Q: A phenylalanine sits on a helix among the loops of this site, on a fibrinogen C-terminal domain-containing protein from sea stars. How does the starting nanobody meet it?

Target: MQVDCSISSTEIQPSVLVDNAWIKRSCQDFAMEGHVVSGIYTIYPTALSHGLQVYCDMETDGGGWIVIQRRQDGSVDFYRDWADYQVGFGDLSGEFWIGNDILRNLTEKGTWQLRVDLEDWDNVAVYADYGQFQVLGDKYKLWVGSYIANSTAGDSLSSHNGKYFTTKDQDNDNGVYNCAEFSKGGWWYDNCYHSNLNGMYMYYQTQGDPASDGIVWSSWKEMLSLKKSSIKIKRLLV

Starting nanobody: QVQLQESGGGLVQAGGSLRLSCAASGSTLENLEVGWYRQAPGKQREFVAISWFELKSYAGSVKGRFTISRDNAKNTVYLQMNSLEPEDTAVYYCNVRRGDTKYWGQGTQVTVSA

A: That is the target's Phe182, touched by the binder's Asn31 and Trp52. Elsewhere, binder Arg97 and Lys63 form salt bridges with target Asp213 and Glu222, respectively. All structures and binding effects here are computed, with nothing measured. Numbering runs sequentially along each chain rather than by an antibody scheme, and every target residue mentioned is above 170. Each step alters the template, meaning the best design so far.

Q: What happens with Glu33 to His and Lys56 to Phe?

A: The design is predicted to bind much more weakly, so the template stays. In CDR1, His33 still hydrogen bonds to target Ser212, and position 56 only grazes the target either way. However, Arg97 loses its salt bridge and Ser57 its hydrogen bond to the target's Met223 backbone, suggesting an indirect cost.

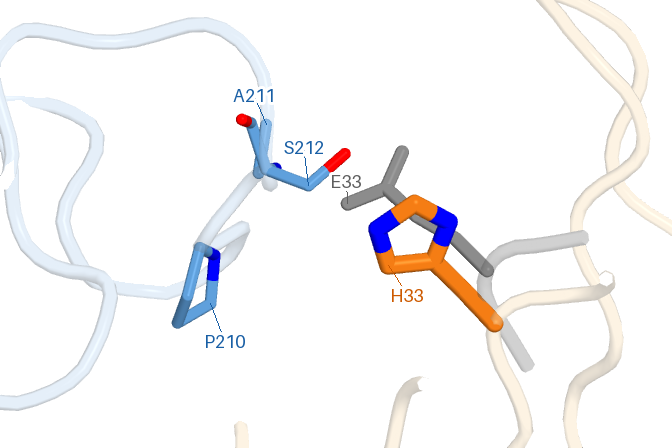
Glu33 to His beside Pro210, Ala211 and Ser212, with the old side chain gray, the new one orange and target residues blue. These views use one predicted model apiece and draw its polar contacts as dashes; a bond that most other predictions lack is treated as absent in the text.

Q: And Trp52 to Phe with Ser57 to Thr?

A: These CDR2 changes are predicted to boost binding, and both enter the template. Phe52 keeps tryptophan's target partners: Phe182, Cys192, Tyr193, Ser212 and Met223. Thr57 likewise preserves serine's packing and hydrogen bond. Binder Ile50 now reaches Met223 and Leu55 reaches Ser218, so the loop may settle closer, though either change could be responsible.

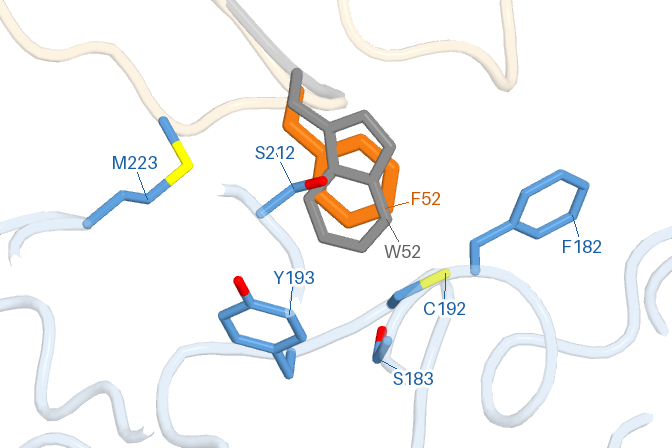
Trp52 to Phe among target Phe182, Ser183, Cys192, Tyr193, Ser212 and Met223.

Q: What about Lys56 to Thr and Arg98 to Phe?

A: Predicted binding is about the same, and neither is kept. In CDR3, Phe98 lies against target Tyr177 and Phe182, where arginine had no lasting contact. But binder Asn31 loses Tyr177, Ile50 loses Met223 and Phe52 loses Phe182, so gains and losses may cancel.

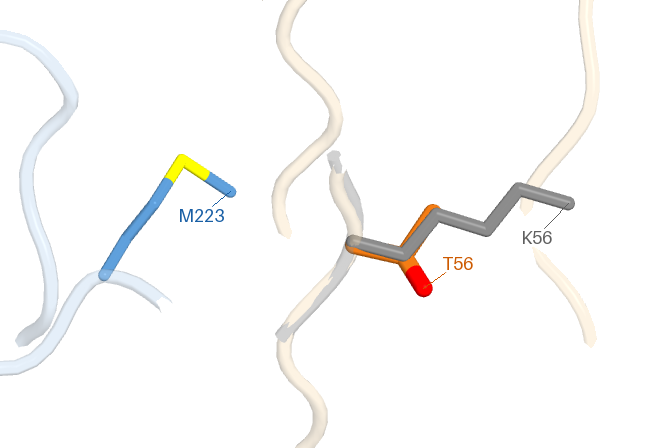
Lys56 to Thr near target Met223.

Q: Suppose the step is Asn31 to Arg and Asp100 to Val?

A: That is predicted to diminish binding, so both are dropped. Arg31 touches target Tyr177 and Phe182 just as asparagine does, while Val100 gives up a faint contact with target Lys184. Losing a negative charge near that lysine might matter, but the contacts explain little.

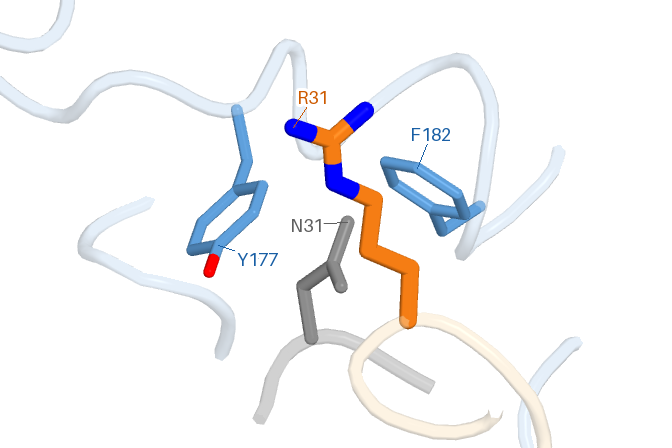
Asn31 to Arg beside target Tyr177 and Phe182.

Q: How does Asn31 to Pro fare with Arg98 to Phe?

A: This version is predicted to bind more tightly and becomes the template. Pro31 retains the contacts with target Tyr177 and Phe182, while binder Phe98 and Leu32 newly meet Phe182. Surrounding that ring with nonpolar side chains plausibly helps, although neither change appears alone.

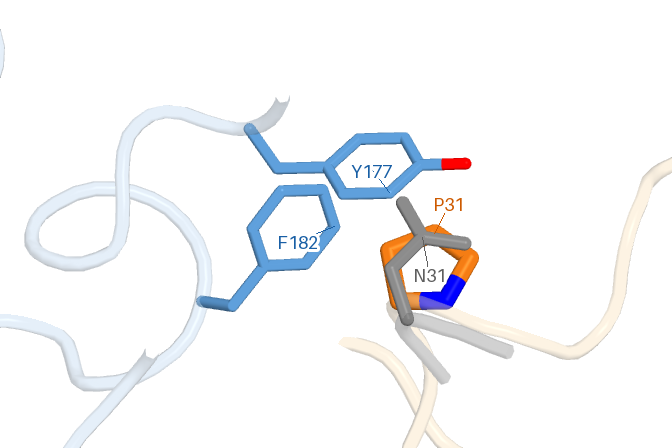
Asn31 to Pro beside target Tyr177 and Phe182.

Q: What comes of Tyr58 to Glu and Lys102 to Arg?

A: Together they are predicted to boost binding, and both carry forward. Position 58 in CDR2 only brushes target Glu222 before and after, and position 102 in CDR3 has no stable partner. Binder Phe52 even loses Cys192. The contacts do not explain this gain.

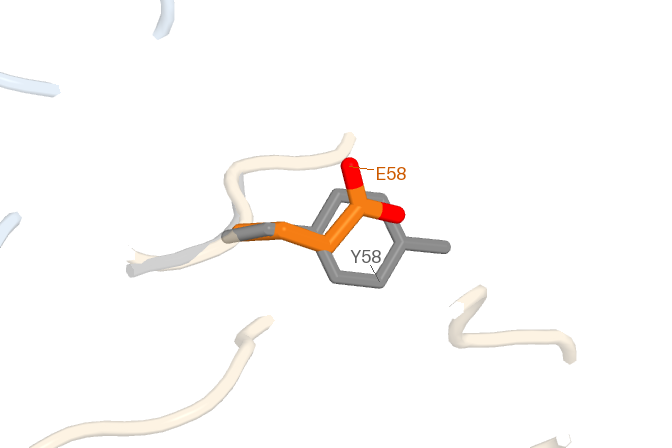
Tyr58 to Glu, with no target residue near enough to draw.

Q: And Phe53 to Tyr with Phe98 to Asp?

A: Binding is predicted to hold roughly level, leaving the template as it is. Either ring at 53 rests on target Asn191 and Cys192. Asp98 nearly lets go of Phe182, perhaps offset by new contacts from binder Phe47, Ile50 and Phe52.

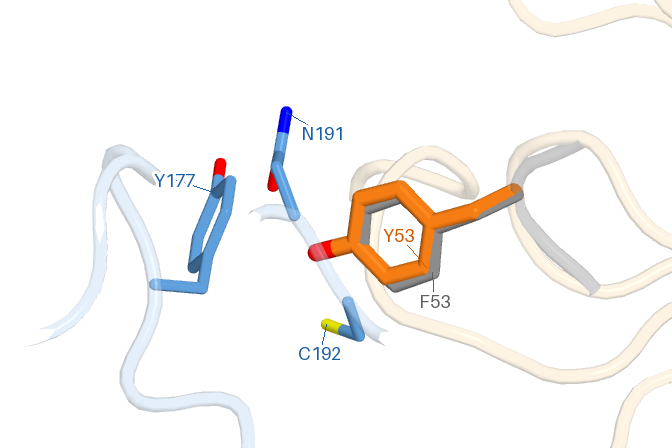
Phe53 to Tyr near target Tyr177, Asn191 and Cys192.

Q: What do Ser51 to Asp and Arg97 to Phe do?

A: They are predicted to diminish binding sharply and are discarded. Arg97's salt bridge to target Asp213 disappears, and the uncharged ring finds no replacement partner. Binder Pro31 also leaves Tyr177 and Phe182. The lost charge pair is a likely cause, though Asp51, itself out of contact, could disturb CDR2.

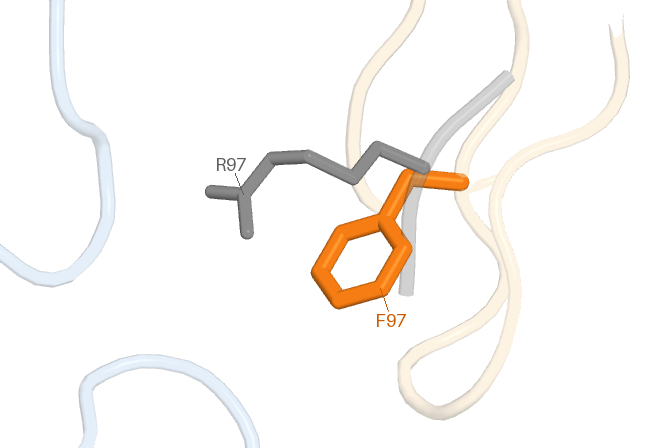
Arg97 to Phe, with the old binder overlaid on the new pose and no target residue near enough to draw.

Q: How about Ile50 to Tyr and Lys56 to Val?

A: The result is predicted to bind far more weakly, so the template stands. Ile50 spans target Pro210 and Met223, whereas Tyr50 keeps only Pro210, and binder Phe98 loses Phe182. Position 56 remains peripheral. Tyrosine may be too bulky here, and a new hydrogen bond from binder Tyr37 to Asp209 evidently does not compensate.

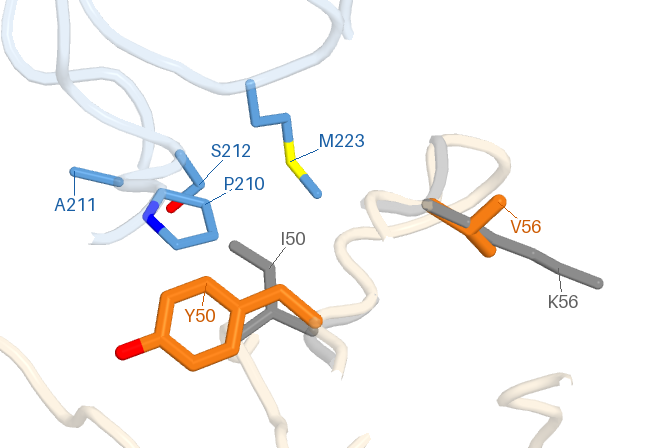
Ile50 to Tyr and Lys56 to Val, with target Pro210, Ala211, Ser212 and Met223.

Q: What follows from Phe52 to Tyr and Phe53 to Met?

A: The pair is predicted to diminish binding and is set aside. Yet Tyr52 adds a hydrogen bond to target Ser183 and contact with Cys192, Met53 keeps phenylalanine's partners, and binder Asp100 pairs with Lys184. Burying a hydroxyl or losing the ring at 53 might carry a cost that the contacts do not show.

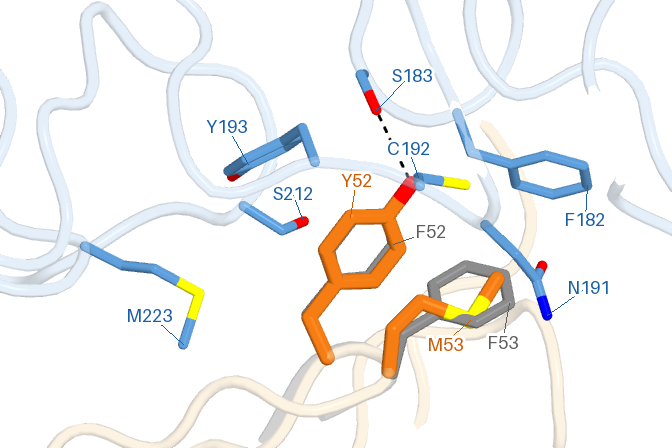
Phe52 to Tyr and Phe53 to Met among target Phe182, Ser183, Asn191, Cys192 and Tyr193.

Q: And a step with Glu33 to Tyr and Phe52 to Leu?

A: This nanobody is predicted to bind much more weakly, and neither change stays. Tyr33 reaches target Phe182 but forfeits glutamate's hydrogen bonds to Ser212, which Leu52 also stops touching. The binder shifts, and Arg97's salt bridge breaks. Either change could be unseating it.

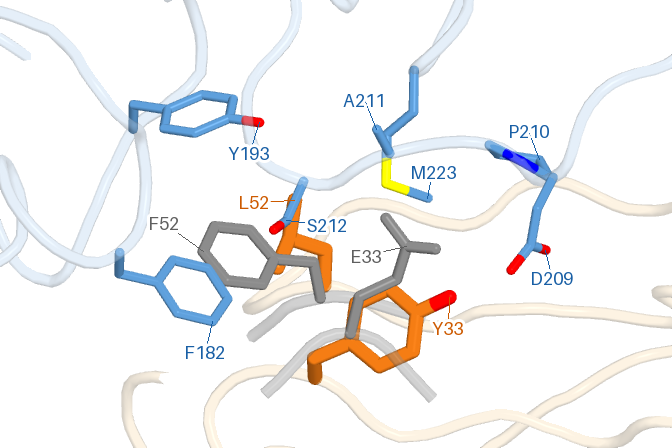
Phe52 to Leu and Glu33 to Tyr near target Phe182, Tyr193, Pro210, Ser212 and Met223.

Q: What about Thr28 to Ile with Phe53 to Tyr?

A: It is predicted to bind more weakly, so the template is unchanged. Tyr53 gains a hydrogen bond to target Asn191, but Ile28 loses threonine's light touch on Tyr177. Binder Glu30 also leaves Tyr177, and Pro31 and Phe52 leave Phe182. That disrupted packing may outweigh the new bond.

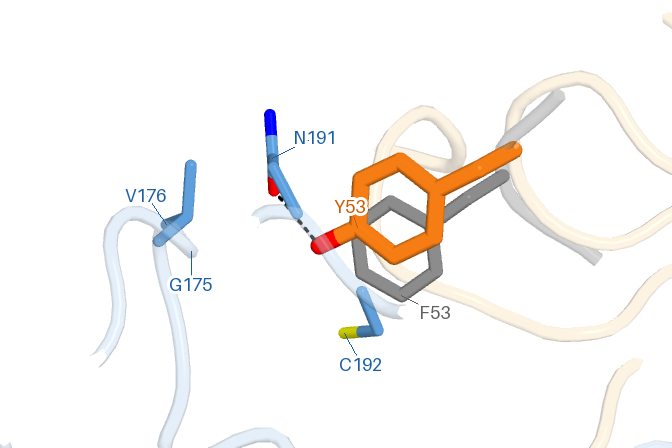
Phe53 to Tyr near target Gly175, Val176, Asn191 and Cys192.

Q: How do Glu33 to Gln and Lys56 to Tyr compare?

A: They make little predicted difference and are not adopted. Gln33 reproduces glutamate's hydrogen bonds to target Ser212, suggesting that the charge is dispensable. Tyr56 stays at the margin, and new polar contacts elsewhere, with target Asp209 and His194, bring no clear benefit.

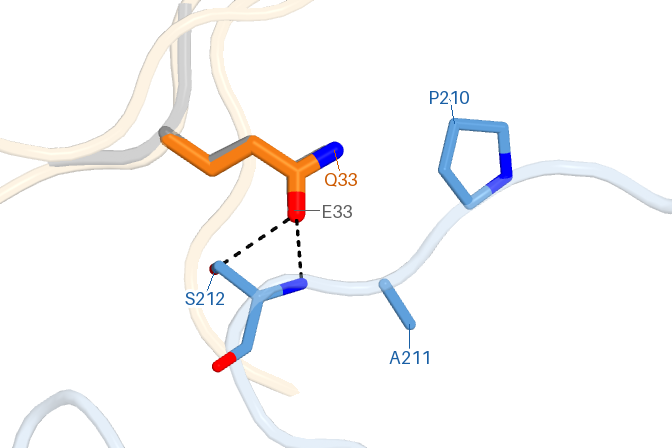
Glu33 to Gln beside target Pro210, Ala211 and Ser212.

Q: And Pro31 to Leu with Lys56 to Asn?

A: Those changes are predicted to diminish binding greatly, and both are left out. Leu31 loses proline's contacts with target Tyr177 and Phe182, while binder Phe98 leaves Phe182 and Ile50 leaves Met223. Asn56 hardly meets the target, like lysine, so a poor fit of leucine in CDR1 seems the likelier cause.

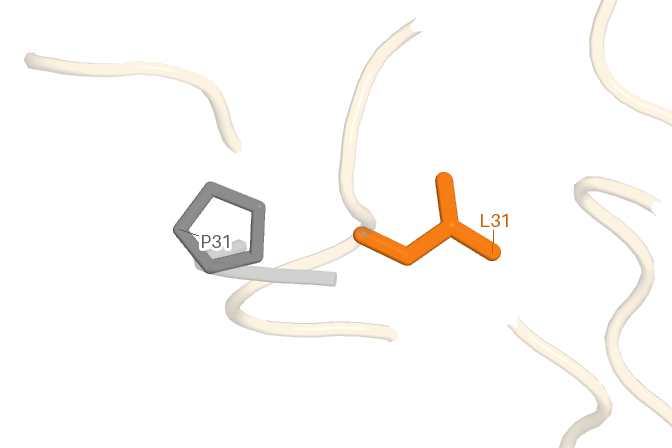
Pro31 to Leu, with the old binder overlaid on the new pose and no target residue near enough to draw.

Q: Which design is best overall?

A: The one carrying Asn31 to Pro, Trp52 to Phe, Ser57 to Thr, Tyr58 to Glu, Arg98 to Phe and Lys102 to Arg. It is predicted to bind far more tightly than the start, with a confidently modelled interface.

Final nanobody: QVQLQESGGGLVQAGGSLRLSCAASGSTLEPLEVGWYRQAPGKQREFVAISFFELKTEAGSVKGRFTISRDNAKNTVYLQMNSLEPEDTAVYYCNVRFGDTRYWGQGTQVTVSA

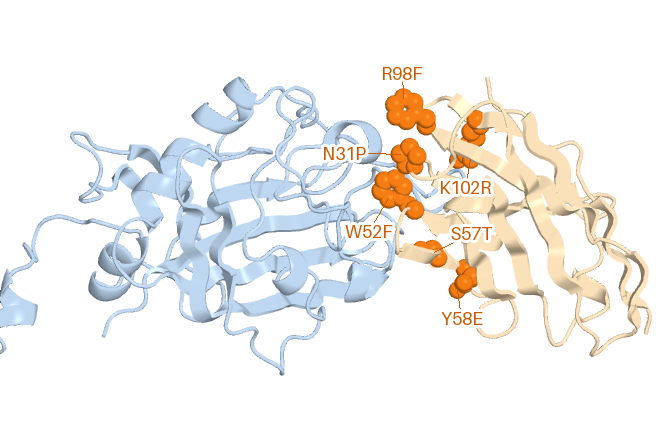
The whole final complex, with the target pale blue, the binder pale orange and side chains that differ from the start as orange spheres.

Q: So what does this target want from a binder?

A: Since changes come in pairs, preferences at single positions are inferences. The predictions favor nonpolar cover for target Phe182 from binder Pro31, Leu32, Phe52 and Phe98, though 98 looks negotiable. In CDR2 they favor aliphatic Ile50 and Leu55 against target Met223, Thr57 bonding to its backbone, and a ring at 53 against Asn191 and Cys192. The favored polar anchors are Glu or Gln at 33 for target Ser212, Arg97 for Asp213, and Lys63, never varied, for Glu222. Glu58 and Arg102 accompany a predicted gain without an evident reason.

The predictions disfavor designs with rings at 33 or 50, Leu or Arg at 31, Leu or Tyr at 52, or a broken Arg97 salt bridge. An added hydrogen bond appears to be worth less than keeping the existing packing and anchors together.